Interviewer: What is the target, and where does the binder sit?

Designer: It is a Staphylococcus protein containing a ribonuclease III domain, and the sequence may be just one domain. The binder, a nanobody, sits across several helices and a connecting loop. All structures and outcomes here are computer predictions, untested by experiment.

Interviewer: The target sequence is: SYVSAKSQARTLEYLLDIDWFTEEELSVLKRGRNAKSYTKAKNTDIQTYRKSSALEAVIGFLYLDHQSERLENLLETIVRIVDER

The starting nanobody, our initial template, is: QVQLVESGGGLVQAGGSLRLSCTASGRTSSILVIAWFRQAPGKERDRVSAIAWDGGLTWYHDSVKGRFTISRDNAKNTVYLQMNSLKPEDTAVYYCAARLPSDDLFERLYPYWGQGTQVTVSS

Computed backbone of the complex, before any changes:
């Protein structure tokens, strides 16, 4: 299924609610939330865009840090959350 | 408004098993997650395992994967941590803690904690 900025934001909110991330991953999320300068998207508020960017940042971090098993777990969990919704 | 009570700690030989219990009372319908933390002498408190209160997701610290299992008995408002193949390194005070809805999702906040139960694994 396709993952929009809104879907990514909701998924991130759920994972944060259940405290799924490690402390290191939370640091990456916080930096990714704050790092980009955004032109306002026409159909997405700025907070939704920041949350989707944070999720992309942690995915990128896990990939570049060669944490393949953790990355697969995160991606599988995201798919499960999206499919249940 | 949530109270948590741990039980099941004790002294056990390496390779043995213990089951910890965390019973929640009060406004339990607002709980999002029950997590187990542990703190060994001279170390920081680390999160060991957690279970979403709705019964969906569980997760485990890498150091306990395959050995520890977290589960929930909804009828008893109780979360269990089954600890198998225990090692001396697992020696710690174990705490259960409850995560509730918060205004700051990016902070790892657990407003309610039990008093702790000692687990000692002898070699």
């Amino acid at each position: 299924s396709y993952v929009s900025a809104k879907s990514q934001a909701r998924t991130l909110e759920y994972l944060l609610d259940i405290d799924w991330f490690t402390e290191e991953e939370l640091s990456v999320l916080k930096r990714g939330r704050n790092a980009k300068s955004y032109t306002k998207a026409k159909n997405t508020d700025i907070q939704t865009y920041r949350k989707s960017s944070a999720l992309e940042a942690v995915i990128g971090f896990l990939y570049l840090d060669h944490q393949s098993e953790r990355l697969e777990n995160l991606l599988e969990t995201i798919v499960r959350i999206v499919d249940e919704r | 408004q949530v109270q948590l009570v741990e039980s099941g700690g004790g002294l056990v030989q390496a390779g043995g098993s213990l089951r910890l219990s965390c019973t929640a009372s009060g406004r339990t319908s607002s709980i999002l997650v029950i997590a187990w933390f542990r703190q060994a002498p001279g170390k920081e408190r680390d999160r060991v395992s957690a279970i979403a209160w709705d019964g969906g997701l569980t997760w485990y610290h890498d150091s306990v994967k395959g050995r520890f299992t977290i589960s929930r008995d909804n009828a008893k408002n109780t979360v269990y941590l089954q600890m198998n193949s225990l090692k001396p390194e697992d020696t710690a005070v174990y705490y259960c803690a409850a995560r509730l809805p918060s205004d700051d999702l990016f902070e790892r906040l657990y407003p309610y904690w039990g008093q702790g139960t000692q687990v000692t694994v002898s070699s």

Numbering runs sequentially along each chain, without an antibody scheme. Do p.Arg99Met and p.Phe106Val, both in the binder's CDR3 loop, impair binding?

Designer: Yes, predicted binding is impaired. Arg99 hydrogen-bonds to the backbone of target Leu16 and Asp17, which methionine's side chain cannot do. Phe106 lies against target Leu16, Leu29, Lys30 and Arg33, probably beyond valine's reach. The variant has no reliable placement, so its contacts are unknown.

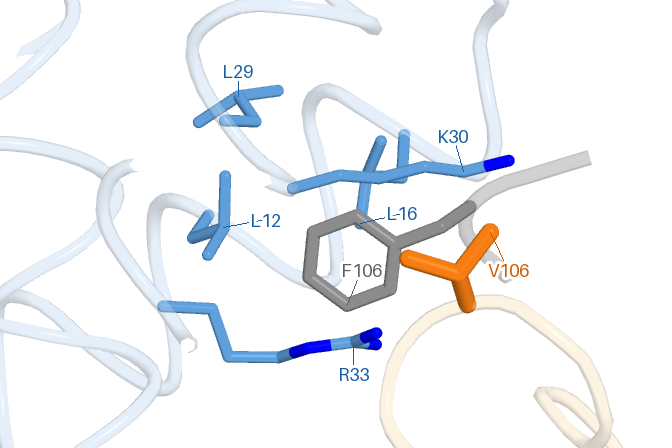
The p.Phe106Val substitution near target Leu16, Lys30 and Arg33, with the old side chain gray, the new orange and target residues blue. These views use one predicted model apiece and draw its polar contacts as dashes; the text goes by what most predictions agree on, which may be fewer bonds.

Interviewer: What consequence do p.Phe106Leu and p.Tyr110Leu have?

Designer: Predicted binding becomes weaker, and the pose is uncertain. Leucine keeps 106 hydrophobic but lacks the flat ring, and at 110 it cannot reproduce tyrosine's hydrogen bond to target Asp19.

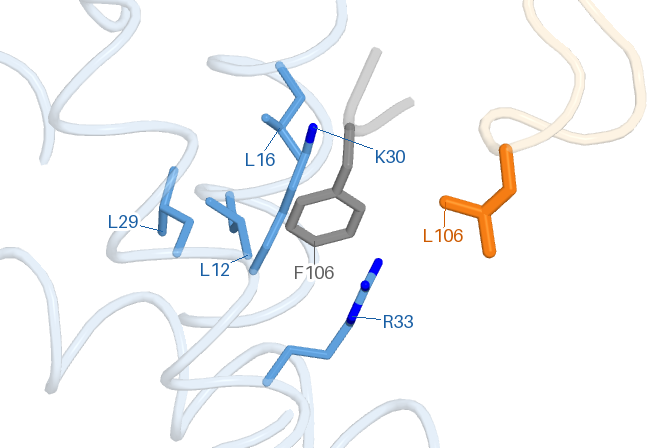
An overlay of p.Phe106Leu on the template's pose, near target Leu16 and Leu29.

Interviewer: Are p.Leu32Phe and p.Arg108Phe a gain, a loss or neutral?

Designer: A predicted loss, with no dependable pose. Leu32, in CDR1, touches target Asp17, while Arg108, in CDR3, forms salt bridges with target Asp19 and Glu23. An uncharged ring probably suits that acidic patch poorly.

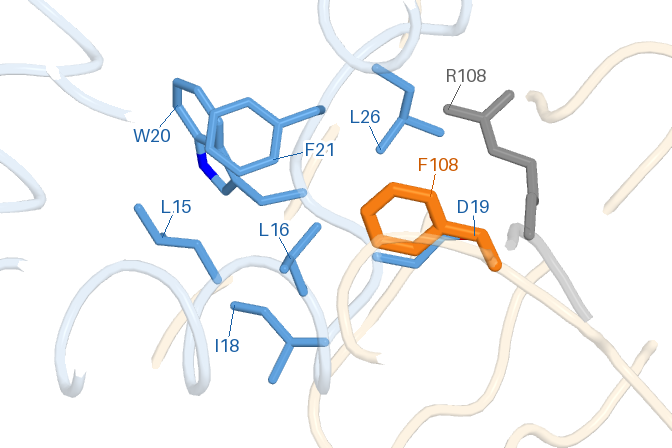
An overlay of p.Arg108Phe on the template's pose, near target Asp19 and Phe21.

Interviewer: Do p.Leu105Phe and p.Tyr110Pro weaken or strengthen the association?

Designer: They weaken it in the prediction, leaving the placement unclear. Leu105 rests against target Glu13 and Leu16, where a ring may fit badly. Proline removes Tyr110's hydrogen-bonding group and may distort CDR3.

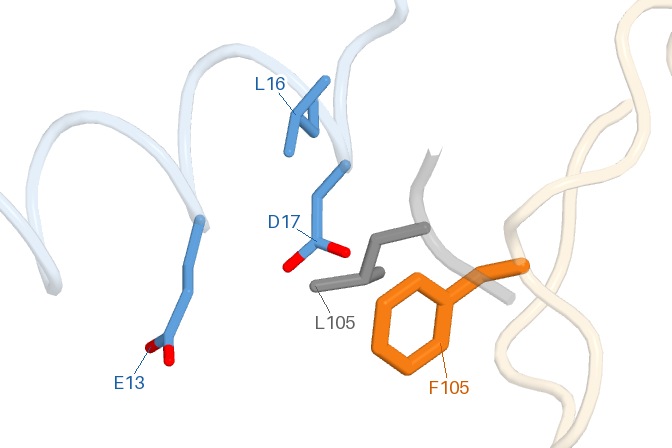
An overlay of p.Leu105Phe on the template's pose, near target Glu13 and Leu16.

Interviewer: Do p.Asp54Gly and p.Arg108Tyr hurt binding?

Designer: Yes, they are predicted to hurt, and no clear pose emerges. Asp54, in CDR2, only grazes target Tyr14, so I suspect the loss of Arg108's charge, though this step cannot separate the two.

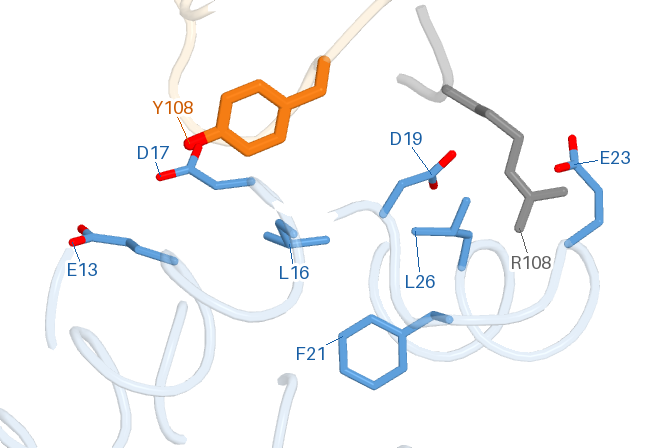
An overlay of p.Arg108Tyr on the template's pose, near target Asp19 and Glu23.

Interviewer: p.Ile51Asp and p.Ala52Ser in CDR2: good idea or bad?

Designer: Good idea: predicted affinity rises, and this becomes the template. Asp51 newly brushes target Ile18, and Ser52, like alanine, only skims target Tyr14 and Ile18, which explains little. A shift in seating may matter more: the binder's Ala50 now meets Ile18 and framework Arg47 hydrogen-bonds to its backbone, while some other contacts lapse.

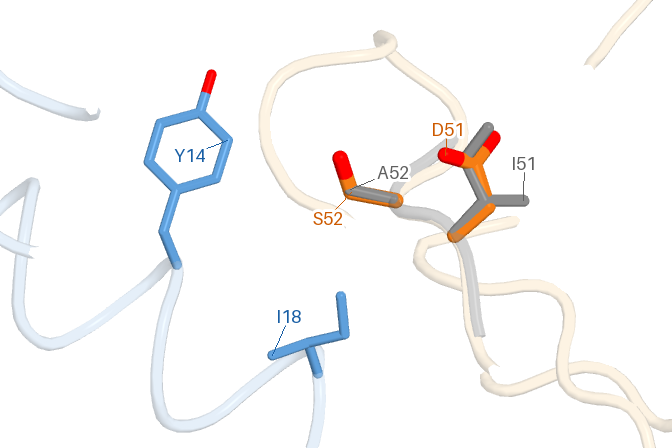
The p.Ile51Asp and p.Ala52Ser substitutions near target Tyr14 and Ile18, with the old binder laid onto the new pose.

Interviewer: Do p.Leu32Ile and p.Asp51Phe impair binding?

Designer: No, they improve predicted binding, and both are carried forward. Ile32 sits firmly against target Asp17, where leucine's contact had become marginal. Phe51 hardly reaches target Ile18, so any benefit from it may lie within the nanobody's fold.

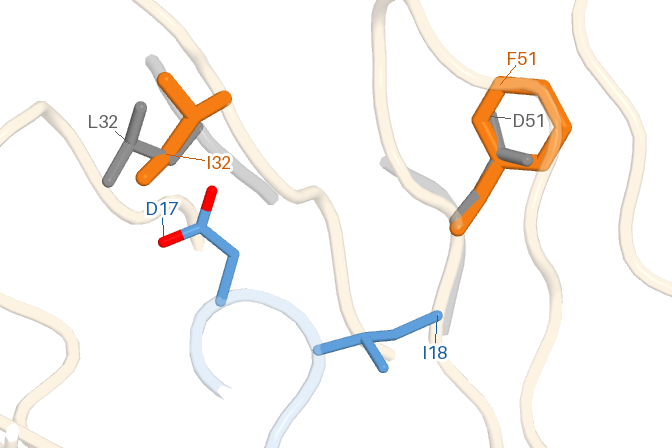
The p.Leu32Ile and p.Asp51Phe substitutions near target Asp17 and Ile18.

Interviewer: What follows from p.Phe106Gln and p.Arg108Ile?

Designer: Predicted binding becomes much weaker, without a trustworthy pose. Polar glutamine replaces a ring lying among target leucines, and isoleucine cannot pair with target Asp19 or Glu23. Both seem mismatched to their surroundings.

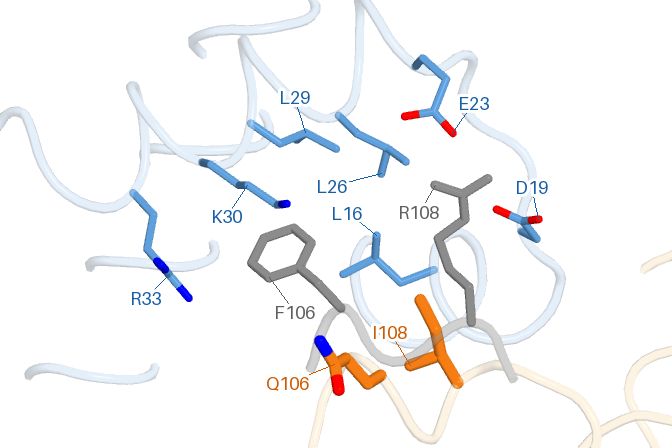
An overlay of p.Phe106Gln and p.Arg108Ile on the template's pose, near target Leu16, Asp19 and Glu23.

Interviewer: How would you label p.Leu105Tyr with p.Phe106Tyr?

Designer: A large predicted loss. Tyr105 trades target Leu16 for Glu13, and Tyr106 loses target Leu26 and Leu29. The larger, more polar side chains seem to cover this hydrophobic surface less well.

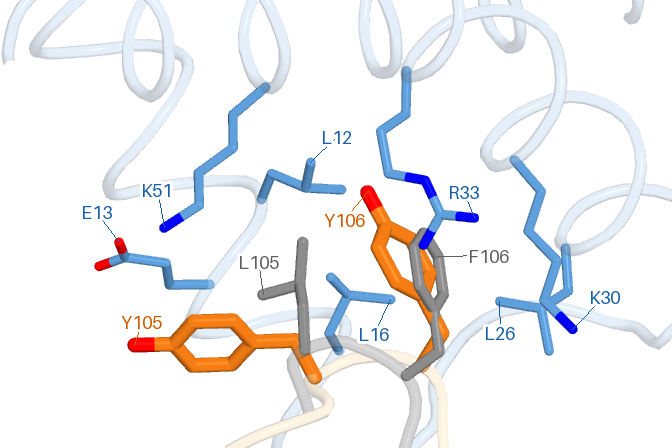
The p.Leu105Tyr and p.Phe106Tyr substitutions near target Glu13, Leu16 and Leu26.

Interviewer: Do p.Trp59Leu and p.Arg99Pro strengthen or weaken the association?

Designer: They greatly weaken the modelled association, and the pose is unresolved. Trp59, in CDR2, covers target Ile18 and Trp20, and leucine offers less surface. Proline cannot donate Arg99's hydrogen bonds to the target backbone.

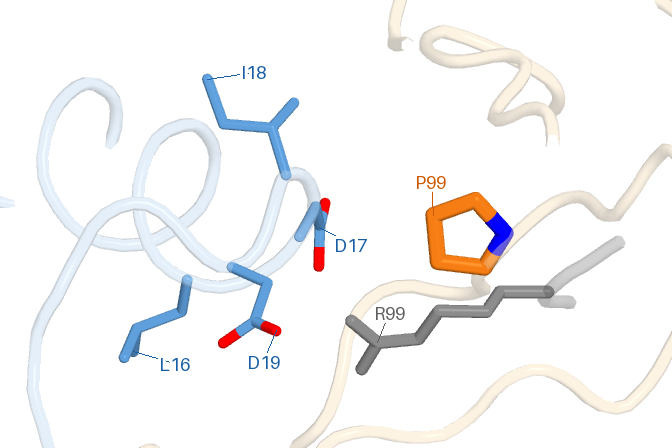
The p.Arg99Pro substitution near target Leu16 and Asp17.

Interviewer: Is binding hurt by p.Gly55Ser and p.Arg99Lys?

Designer: No, they are predicted to help, and both enter the template. Lys99 gives up the hydrogen bond to target Leu16, keeps the one to Asp17's backbone and adds a salt bridge with Asp19. Ser55, in CDR2, meets target Tyr14 more fully than glycine. Either could be responsible.

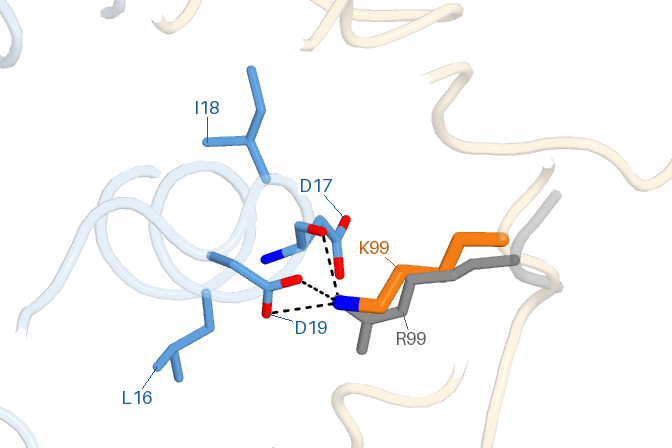
The p.Arg99Lys substitution near target Asp17 and Asp19.

Interviewer: Are p.Phe51Tyr and p.Leu57Phe a good idea?

Designer: A bad one; predicted binding drops. Position 51 stays peripheral. Leu57, in CDR2, nestles among target Leu15, Ile18, Thr77 and Ile81, whereas Phe57 shifts toward Ile81 and Glu84. The binder's Trp59 also loses Ile18. The ring may fit this hydrophobic patch poorly.

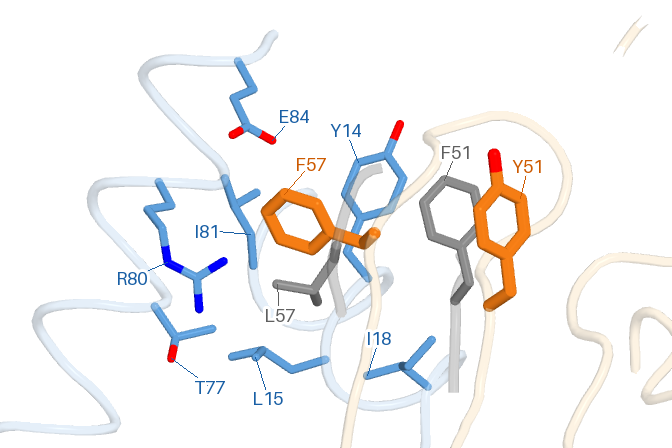
The p.Phe51Tyr and p.Leu57Phe substitutions near target Ile18, Ile81 and Glu84.

Interviewer: Do p.Val33Asn and p.Ser52Arg impair binding?

Designer: No, predicted binding is about the same, and the template stays. Arg52 reaches target Tyr14 and forms a salt bridge with Asp17, while Asn33, in CDR1, hydrogen-bonds to Asp17's backbone. But the binder's Lys99 loses its bond to that backbone, and Arg47 its salt bridge with target Asp19, so the changes may cancel.

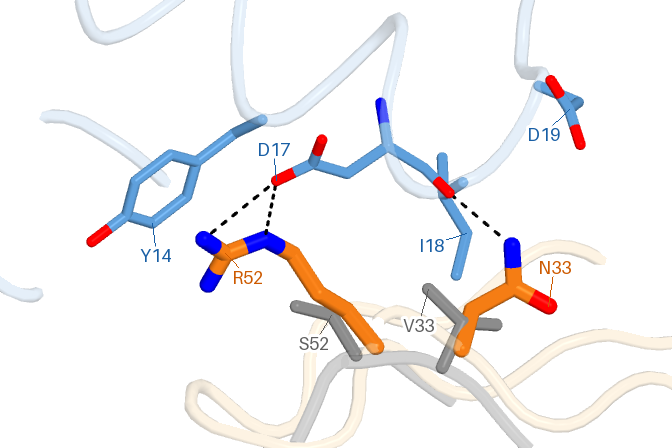
The p.Val33Asn and p.Ser52Arg substitutions near target Tyr14 and Asp17.

Interviewer: What is the consequence of p.Ala50Leu and p.Tyr110His?

Designer: Much weaker predicted binding, with no settled pose. Ala50, in CDR2, already contacts target Ile18, so leucine may crowd it. The shorter histidine may miss Tyr110's hydrogen bond to target Asp19.

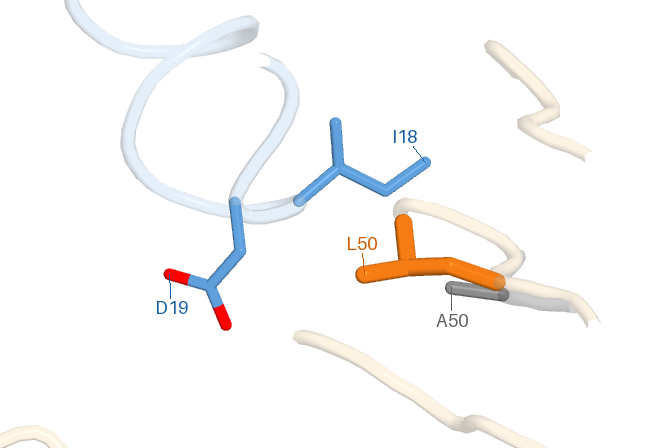
An overlay of p.Ala50Leu on the template's pose, near target Ile18 and Asp19.

Interviewer: Gain, loss or neutral for p.Ser52Arg with p.Leu109Arg?

Designer: A predicted gain, and the new template. Where serine only skims target Ile18, Arg52 lies along Tyr14 and Ile18 and pairs with Asp17, now without Arg47 or Lys99 losing their bonds. Tyr110 does lose its hydrogen bond to target Asp19. Position 109, in CDR3, makes no lasting contact before or after, though an indirect effect is possible.

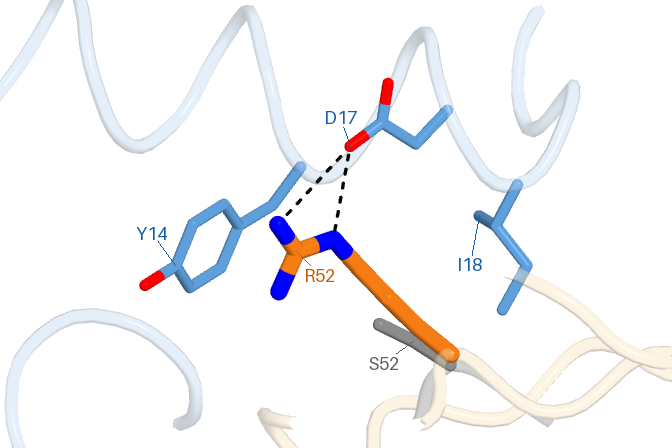
The p.Ser52Arg substitution near target Tyr14, Asp17 and Ile18.

Interviewer: Do p.Arg52Asn and p.Phe106Trp weaken or strengthen it?

Designer: They weaken predicted binding. Trp106 spreads further, reaching target Leu12, Leu29 and Ala54, but Asn52 cannot keep the salt bridge with target Asp17, and Arg108 loses its own with Asp19. Broader hydrophobic contact apparently does not repay the lost charge pairs.

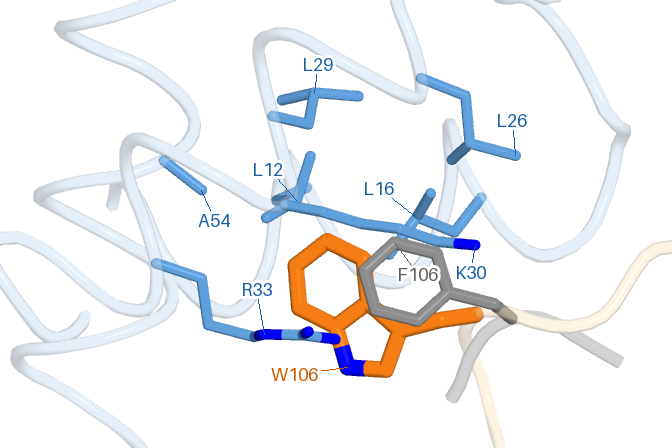
The p.Phe106Trp substitution near target Leu12, Leu29 and Ala54.

Interviewer: Do p.Phe106Glu and p.Arg108Tyr hurt?

Designer: Yes, badly in the prediction, and the placement is uncertain. Glutamate brings charge to where the ring covers target Leu16, and nearby Lys30 and Arg33 apparently offer no rescue. Tyrosine again removes Arg108's charge.

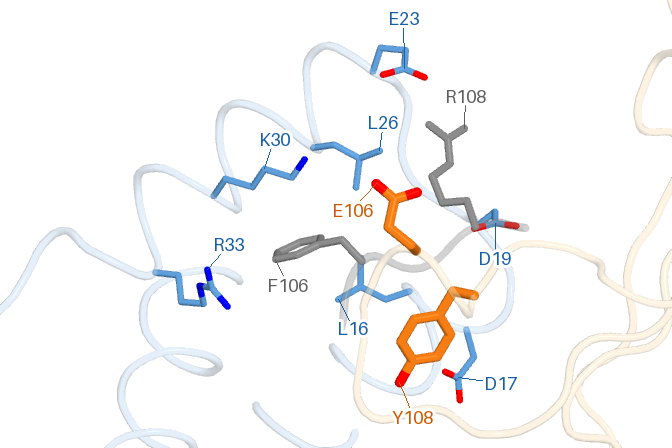
An overlay of p.Phe106Glu and p.Arg108Tyr on the template's pose, near target Leu16, Glu23 and Lys30.

Interviewer: Good or bad idea: p.Val33Met and p.Phe106Tyr?

Designer: Bad; predicted binding drops sharply, with no convincing pose. Methionine may be too long for valine's place against target Asp17 and Ile18. Tyr106 features in another large loss, hinting that its hydroxyl is unwelcome.

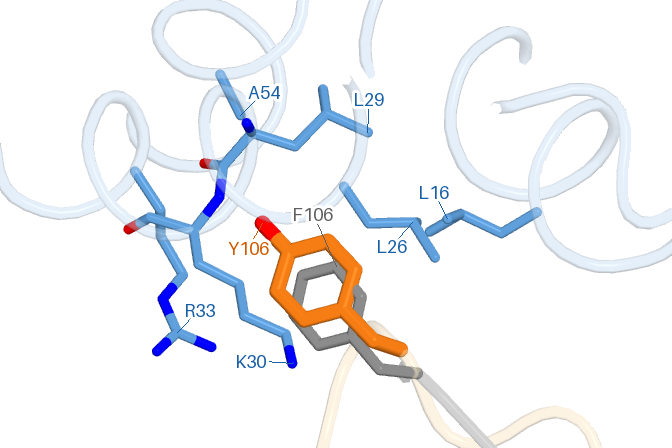
The p.Phe106Tyr substitution near target Leu16, Lys30 and Arg33.

Interviewer: Is binding impaired by p.Phe106Pro and p.Tyr110Phe?

Designer: Yes, predicted binding is severely impaired and the pose unclear. Tyr110 now only grazes target Asp19, so the likelier cause is proline, which removes the aromatic ring at 106 and constrains the loop.

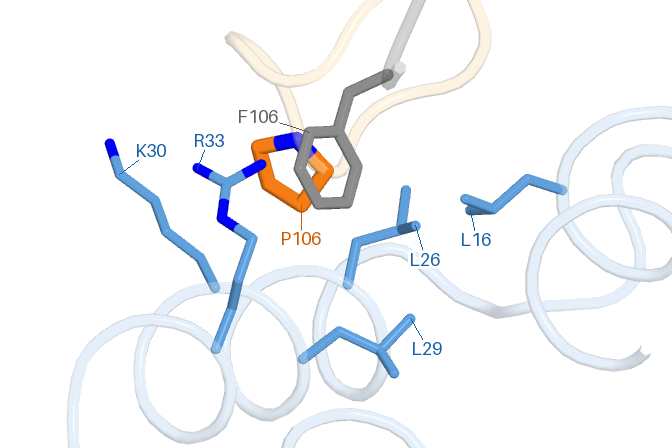
An overlay of p.Phe106Pro on the template's pose, near target Leu16, Lys30 and Arg33.

Interviewer: Which design comes out best?

Designer: The template carrying p.Leu32Ile, p.Ile51Phe, p.Ala52Arg, p.Gly55Ser, p.Arg99Lys and p.Leu109Arg. Its predicted binding is far better than the start's, with moderate confidence in the interface.

Its sequence is: QVQLVESGGGLVQAGGSLRLSCTASGRTSSIIVIAWFRQAPGKERDRVSAFRWDSGLTWYHDSVKGRFTISRDNAKNTVYLQMNSLKPEDTAVYYCAAKLPSDDLFERRYPYWGQGTQVTVSS

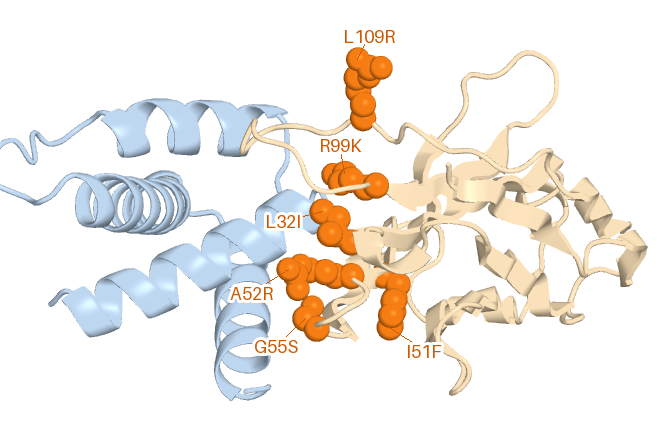
The final complex, with the target pale blue, the binder pale orange and side chains that differ from the start as orange spheres.

Interviewer: What does this target want from a binder?

Designer: The predictions favor positive side chains facing its acidic residues: Arg52 at target Asp17, Arg47 and Lys99 at Asp19, and Arg108 between Asp19 and Glu23. They favor well-fitted hydrophobic groups alongside: Leu57 and Trp59 around target Ile18, and Leu105 and Phe106 over Leu16. Compact Ile32, Val33 and Ser55 complete the contact with target Tyr14, Asp17 and Ile18.

They disfavor removing the charge at 99 or 108, replacing Phe106 or Tyr110, and adding bulk at 50, 57 or 105. Because substitutions always come in pairs here, each single-position preference remains an inference.